# Reading a nanobody interface, one substitution at a time

The target is a putative transcriptional regulator from Enterobacteriaceae.

Target sequence: MYLDTSNVQSLKEKLLLCAVNEFAEYGYEGARVDNIVKAAGCSKQTVYHHFGNKENLFIEVLEYTWNDIRQKEKALDFSDLPPQKAIEKIIDFTWDYYIANPWFLKIVHSENQSKGVHYAKSQVS

Starting nanobody, numbered sequentially along the chain like the target: QLQLVESGGGLVQAGGSMRLSCAASRNIYDSWVGWHRQAPGKQRELVAKIFGDIITYADSVKGRFTISRDNTKNTVYLQMNSLKVEDTAVYYCAAIDFSQDLLYWGQGTQVTVSS

Co-folded model of the target and the binder:
């Protein structure tokens, strides 16, 4: 399990984080909605109410995934840095992020195996 | 799959030197590679990382440790000089392979620095 879901107040958010864990572990094709609902403590009907289907759920996971790194990157302070130091700071941040969030690369890897179909349907940049 | 195998660990006296190797099962030319360590009862921490010509060291090892890469051998080295008892840990190699967008860890090698 990659993300802790025990302190999330919204059921939709809990489902999303449980989905991240499932997709990171098994990829898009191997992930099962049954495992997601079991982990979240709800029914398949609840997942389909919030997300529609497995593909839409994965699209939401992709949006969550890219938004997470982007928001943390925006918190970096580049004030008064020469260009070389700014590049070094981004590289250091990216390495630290990947180490701390191994689920991120697993999700990205899963979408690359799907040849980018789900990313093309998402609104992430 | 990329496999990483650390070697070169063992017992060394304080003030001594040791070189660790991280051998990759295939080409790591475009990979980010780094060393982390974990002492008993502590969290795993960064020691050094290399990507192209960009190298980063933890403050606690700057000036004593040197990371380097030999792409013809698919191997990354950690030269450790002026070793201290505080350097005692299991040392892990990690790599991020951009061709597969995956993070890989080795199984670790024990380094023990005796006083």
């Amino acid at each position: 399990m990659y993300l802790d879901t025990s302190n999330v107040q919204s059921l939709k958010e809990k489902l999303l984080l449980c989905a991240v864990n499932e997709f990171a572990e098994y990829g898009y094709e191997g992930a099962r909605v049954d495992n997601i609902v079991k982990a979240a403590g709800c029914s398949k009907q609840t997942v389909y109410h919030h997300f529609g289907n497995k593909e839409n759920l994965f699209i939401e996971v992709l949006e969550y995934t890219w938004n997470d790194i982007r928001q943390k990157e925006k918190a970096l302070d580049f004030s008064d840095l020469p260009p070389q130091k700014a590049i070094e700071k981004i590289i250091d941040f990216t390495w630290d992020y990947y180490i701390a969030n191994p689920w991120f690369l697993k999700i990205v890897h899963s979408e690359n195996q799907s040849k980018g179909v789900h990313y093309a349907k998402s609104q992430v940049s | 799959q990329l496999q990483l195998v650390e070697s070169g660990g063992g017992l060394v006296q304080a003030g001594g030197s040791m070189r660790l190797s991280c051998a990759a099962s295939r080409n790591i030319y475009d990979s980010w590679v780094g060393w982390h360590r974990q002492a008993p009862g502590k969290q795993r921490e960064l020691v050094a990382k290399i990507f192209g010509d960009i190298i980063t060291y933890a403050d606690s090892v700057k000036g004593r440790f040197t990371i380097s890469r030999d792409n013809t051998k698919n191997t990354v080295y950690l030269q450790m000089n002026s070793l201290k008892v505080e350097d005692t840990a299991v040392y892990y190699c990690a790599a991020i392979d951009f061709s597969q967008d995956l993070l890989y860890w080795g199984q670790g090698t024990q380094v023990t620095v005796s006083s």

Every structure and binding outcome here is a computed prediction, and none has been measured.

## 1. W32H

Is W32H, in the binder's CDR1 loop, harmful or helpful?

Result: Neither, apparently. Predicted binding matches that of the parent, meaning the best design so far, which stays in place until a variant beats it. Trp32 packs against target Ile91, Thr94 and Trp95. The smaller histidine loses Thr94 but keeps the others, while binder Phe51 gains contact with Ile91.

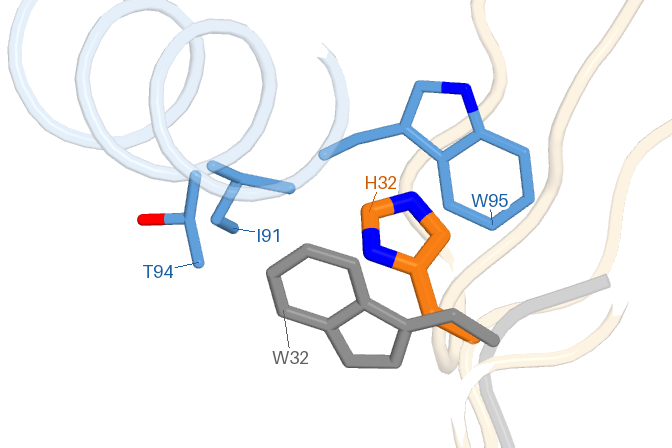
W32H beside target Ile91, Thr94 and Trp95, with the old side chain gray, the new one orange and target residues blue. Throughout, dashed lines are the polar contacts of just the one model drawn; the text follows the consensus of the predictions, so the two can differ.

## 2. V33Y

Claim: the CDR1 variant V33Y and the parent are predicted to bind about equally. True or false?

Result: True, so Val33 stays. Valine only grazes target Trp95, and the much larger tyrosine does no more. Binder Phe51 and Ile54 pick up contacts with target Ile91 and Glu88, respectively, without evident benefit.

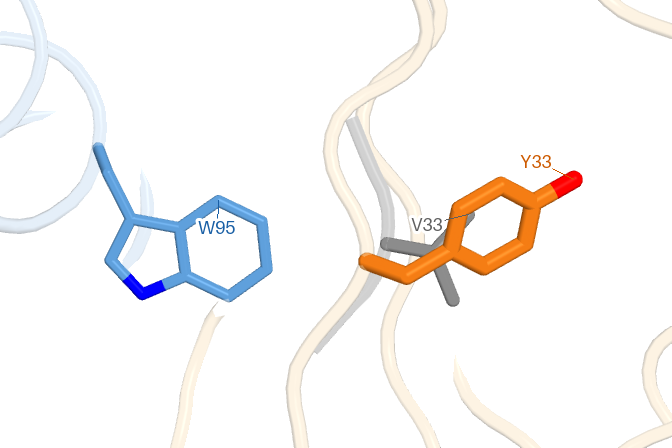
V33Y beside target Trp95.

## 3. Q100L

True or false: Q100L, in CDR3, weakens predicted binding.

Result: False; it barely shifts, and the parent stands. Gln100 hydrogen-bonds to target His109 through its own backbone, so the nonpolar leucine can make the same bond. Binder Ile54 also gains contact with target Glu88.

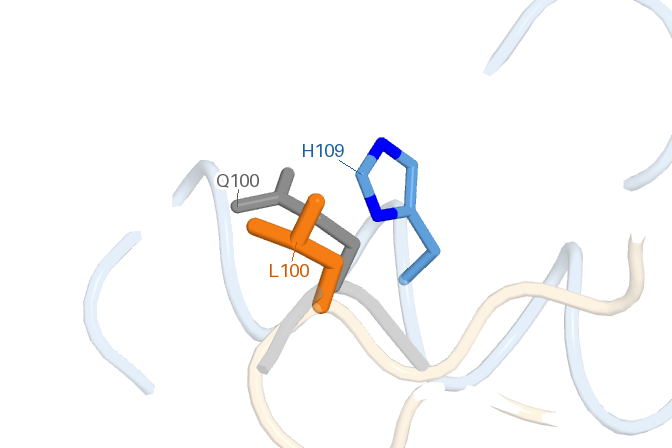
Q100L beside target His109.

## 4. L103D

In the computational model, does the CDR3 substitution L103D tighten or loosen the complex?

Result: It loosens the modelled complex, and Leu103 stays. Leucine rests against target Ile99, pairing two hydrophobic side chains. The variant cannot be placed reliably on the target, so its contacts are unknown, but burying a charged aspartate against isoleucine would probably be costly.

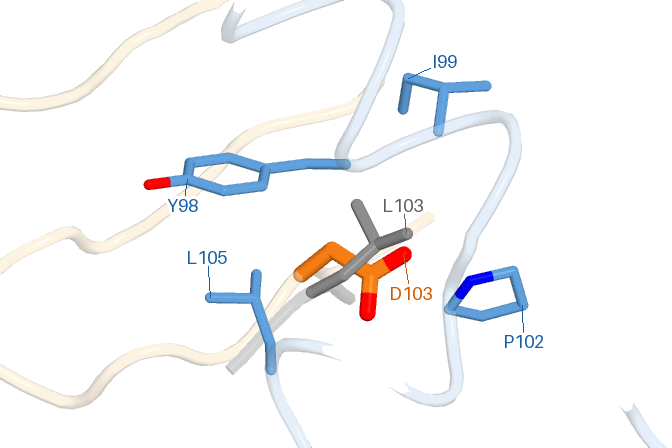
L103D with target Tyr98, Ile99, Pro102 and Leu105.

## 5. Q100S

Is Q100S, in CDR3, harmful or helpful?

Result: Harmful, the prediction suggests, so Gln100 remains. The parent has a backbone hydrogen bond to target His109, whereas the variant yields no dependable bound structure. Serine has the same backbone atoms to offer, so the contacts do not explain the loss.

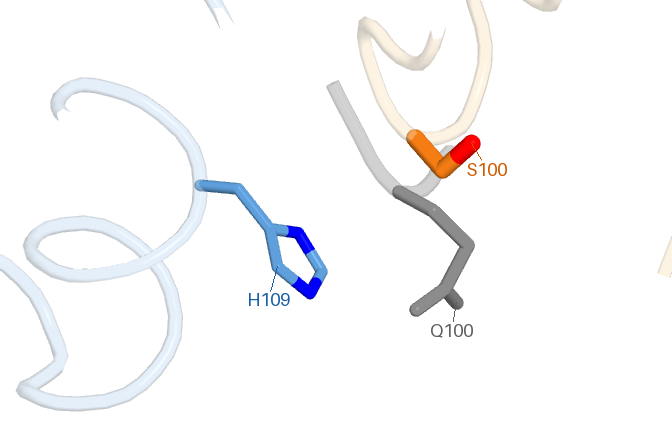
Q100S beside target His109.

## 6. W32F

Claim: the CDR1 variant W32F and the parent have about the same predicted affinity. True or false?

Result: True, and the parent is retained. Phenylalanine preserves tryptophan's packing with target Ile91, Thr94 and Trp95, suggesting that one aromatic ring system can stand in for another here. New contacts from binder Phe51 to target Ile91 and from binder Phe98 to target Tyr98 bring no clear advantage.

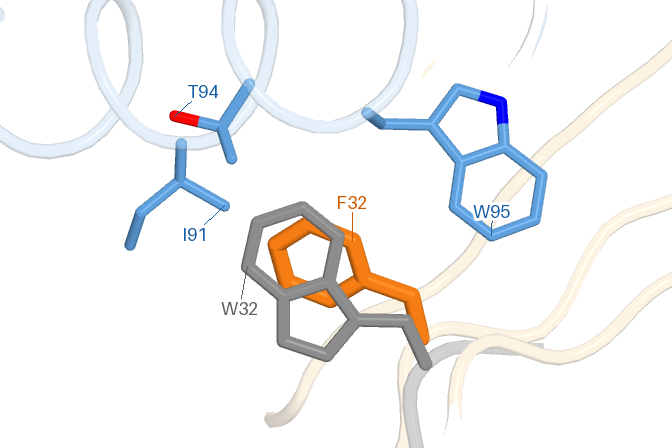
W32F with target Ile91, Thr94 and Trp95.

## 7. W32M

True or false: W32M, in CDR1, makes the nanobody a weaker binder in the model.

Result: False; predicted binding becomes far stronger, and this variant becomes the parent. Methionine keeps target Ile91 and Trp95 and gives up Thr94. Binder Leu46 now meets Trp95, and binder Phe51 meets Ile91. Meanwhile, binder Lys49 loses its hydrogen bond to the backbone of target Asp92 and its salt bridge with target Asp96.

A flexible, unbranched side chain may let the hydrophobic surfaces settle together better than a rigid ring does. The Phe51 contact alone is an unlikely cause, since it also appears in variants that make no difference.

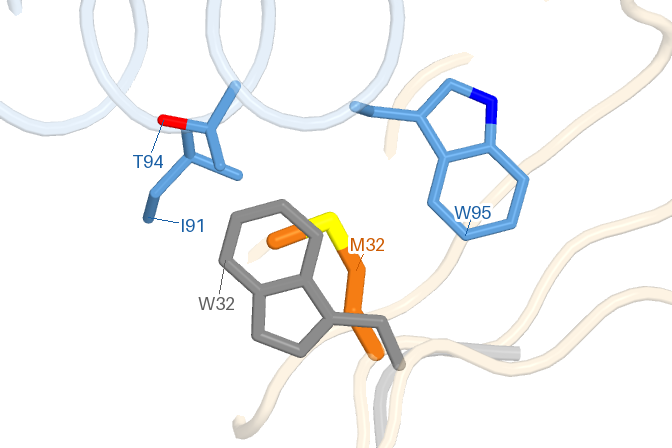
W32M with target Ile91, Thr94 and Trp95.

## 8. G34L

In the model, does G34L, in CDR1, tighten or loosen the complex?

Result: It loosens the predicted complex greatly, so Gly34 stays. Glycine lies just within reach of target Trp95, and with leucine no trustworthy binding arrangement emerges. There may be no room for a bulky side chain, or the nanobody may need glycine's backbone freedom here.

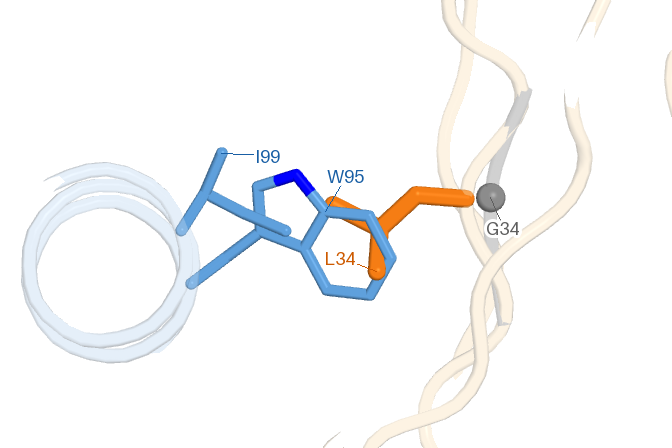
G34L laid onto the parent's pose, with target Trp95 and Ile99.

## 9. D101Y

Is the CDR3 substitution D101Y harmful or helpful?

Result: Helpful, according to the prediction, and it joins W32M in the parent. Asp101 touches target Val108 and hydrogen-bonds to target Asn112. Tyrosine gives up that bond and spreads across target Leu105, Val108 and His109, while binder Leu103 also reaches Leu105. This largely nonpolar stretch of helix seems to suit a broad ring better than a small charged group.

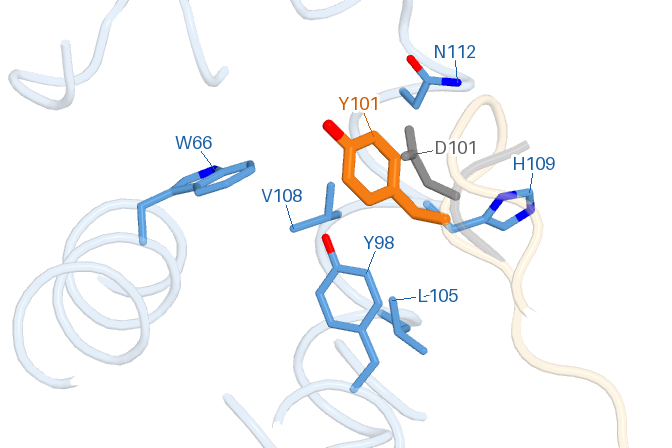
D101Y with target Trp66, Tyr98, Leu105, Val108, His109 and Asn112.

## 10. Y101T

Claim: the CDR3 variant Y101T and the parent bind about equally in the model. True or false?

Result: False; the variant is predicted to bind worse, and Tyr101 stays. Threonine keeps target Val108 and restores the hydrogen bond to target Asn112, but loses target Leu105 and His109. As with aspartate, that bond appears to be worth less than tyrosine's wider packing.

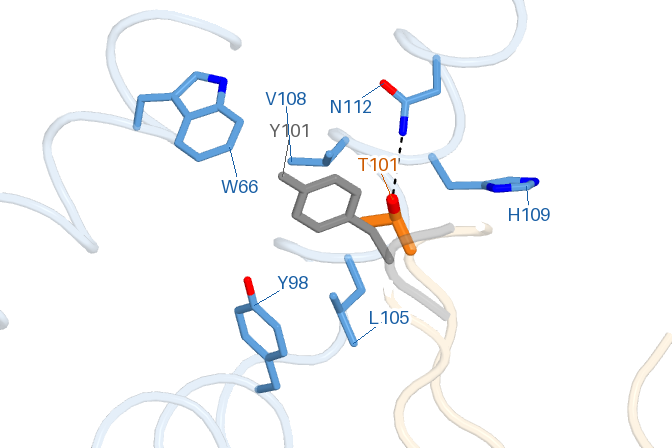
Y101T with target Trp66, Tyr98, Leu105, Val108, His109 and Asn112.

## 11. A94P

True or false: A94P, at the base of CDR3, lowers predicted affinity.

Result: False; it hardly moves, so Ala94 remains. Alanine sits against target Trp95. Proline keeps that contact and adds target Ile99, while binder His36 gains a hydrogen bond to Trp95. The position seems to accept either compact residue, and the added contacts bring no clear gain.

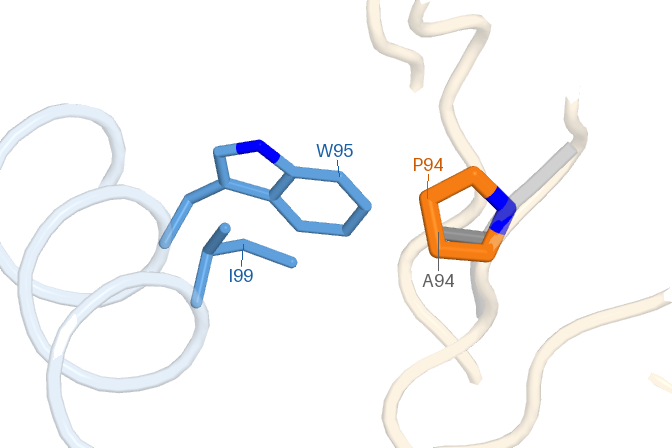
A94P beside target Trp95 and Ile99.

## 12. Y101P

Does Y101P, in CDR3, tighten or loosen the modelled complex?

Result: It loosens it, and the parent keeps Tyr101. Where tyrosine lies against target Leu105, Val108 and His109, proline only brushes these residues and Asn112. The backbone bond from binder Gln100 to His109 disappears, as does the packing of binder Leu103 on Leu105. Proline probably both removes useful surface and constrains the loop in a way that disturbs its neighbors.

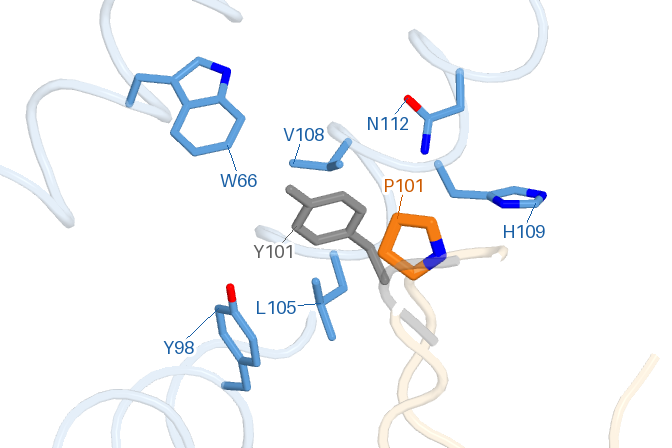
Y101P with target Trp66, Tyr98, Leu105, Val108, His109 and Asn112.

## 13. M32I

Is M32I, in CDR1, harmful or helpful?

Result: Harmful to predicted binding, so Met32 stays. Methionine contacts both target Ile91 and Trp95, but isoleucine holds only Trp95, and binder Tyr101 loses target Leu105. Both side chains are hydrophobic and similar in volume, so shape is the likely difference: isoleucine is shorter and branches next to the backbone.

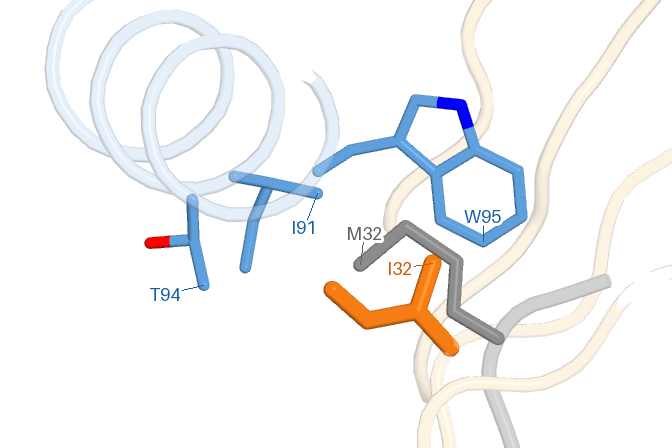
M32I with target Ile91, Thr94 and Trp95.

## 14. S31F

Claim: the CDR1 variant S31F and the parent are expected to bind about equally. True or false?

Result: False; the variant is predicted to bind better and becomes the parent. Neither serine nor phenylalanine makes a consistent contact with the target, so contacts do not account for the gain. An indirect effect on the loop's shape is possible, but remains a guess.

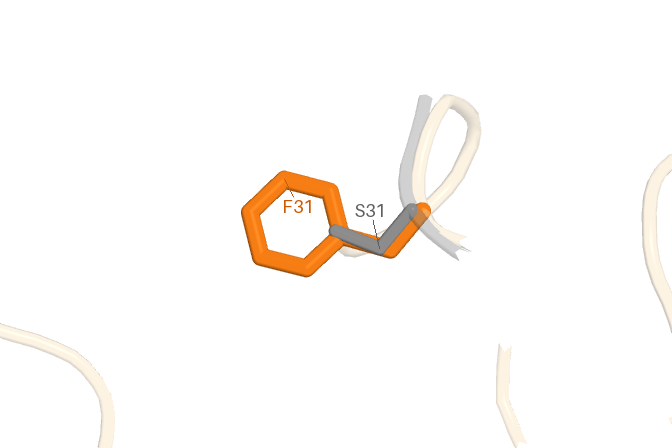
S31F, with no target residue close enough to be drawn.

## 15. F98L

True or false: the CDR3 substitution F98L weakens computed binding.

Result: False; computed binding strengthens, and F98L is carried forward. Binder Phe98 lies against target Thr94 and Tyr98. Leucine retains only the tyrosine contact, while binder Tyr101 gains target Phe104. The smaller hydrophobic side chain may allow CDR3 to seat more favorably.

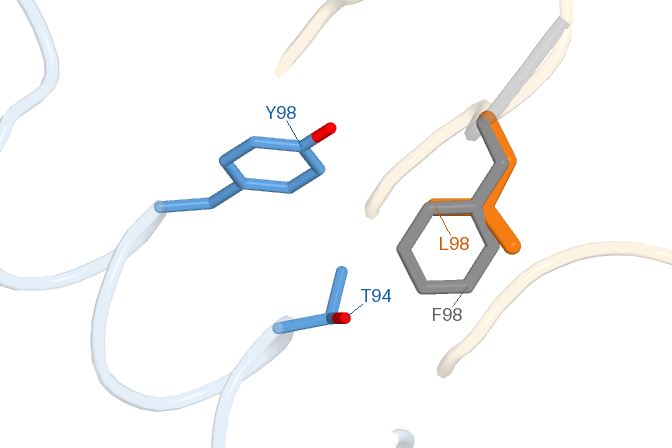
F98L beside target Thr94 and Tyr98.

## 16. Q100N

In the computational model, does Q100N, in CDR3, tighten or loosen the complex?

Result: Neither; modelled binding is essentially unchanged, and Gln100 stays. Asparagine shortens the side chain by one carbon, keeps the amide and preserves the backbone hydrogen bond to target His109.

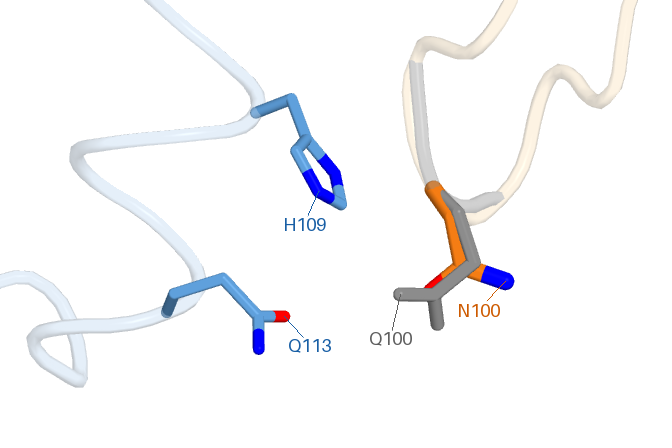
Q100N with target His109 and Gln113.

## 17. Q100L

Is Q100L harmful or helpful now that the parent's CDR1 and CDR3 have changed?

Result: Neither, apparently. Predicted binding is again about level, and the parent stands. Leucine maintains glutamine's backbone bond to target His109, which suggests that a side-chain amide is dispensable in this setting too.

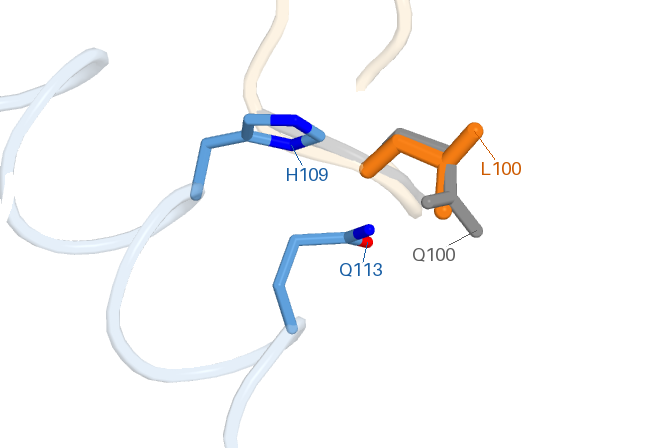
Q100L with target His109 and Gln113.

## The best design and what the target wants

The best design is the variant from trial 15, which carries S31F, W32M, F98L and D101Y. It is predicted to bind far better than the start, and its interface is modelled with confidence.

Final sequence: QLQLVESGGGLVQAGGSMRLSCAASRNIYDFMVGWHRQAPGKQRELVAKIFGDIITYADSVKGRFTISRDNTKNTVYLQMNSLKVEDTAVYYCAAIDLSQYLLYWGQGTQVTVSS

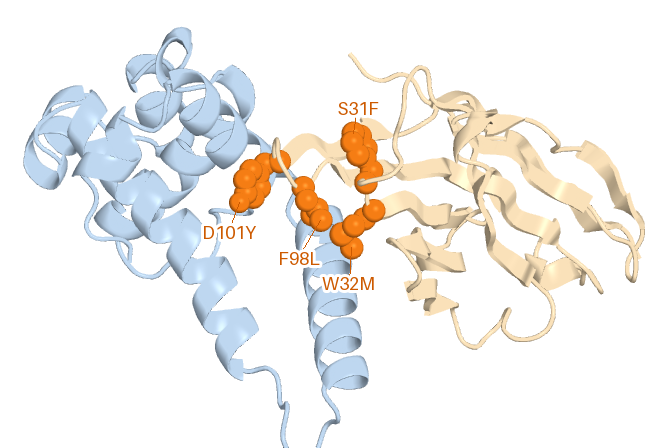
The whole final complex, with the target pale blue, the binder pale orange and side chains that differ from the start as orange spheres.

The predictions favor well-fitted hydrophobic coverage of the target's helices, centered on Trp95. Binder Met32, His36, Leu46, Lys49, Ala94 and Ile96 all pack against that residue. Target Ile91 is covered by binder Met32, Phe51 and Ile54, and target Ile99 by binder His36, Leu103 and Trp105. Target Asp92 takes a salt bridge from binder Lys49 and a hydrogen bond from binder Thr56, though no variant tests those two positions.

In CDR1, the predictions favor flexible, unbranched methionine at 32 over the rings tried or isoleucine, and glycine at 34. They also prefer phenylalanine to serine at 31, for unclear reasons.

In CDR3, they favor leucine at 98 and 103, and a large aromatic side chain at 101, where the final tyrosine touches target Trp66, Tyr98, Phe104, Leu105, Val108 and His109. Binder position 94 accepts alanine or proline, and position 100 keeps its backbone bond to target His109 with glutamine, asparagine or leucine.

The choices the predictions disfavor in the binder are leucine's bulk at 34 above all, along with isoleucine in place of Met32, serine at 100, a negative charge at 103, and small polar residues or proline at 101.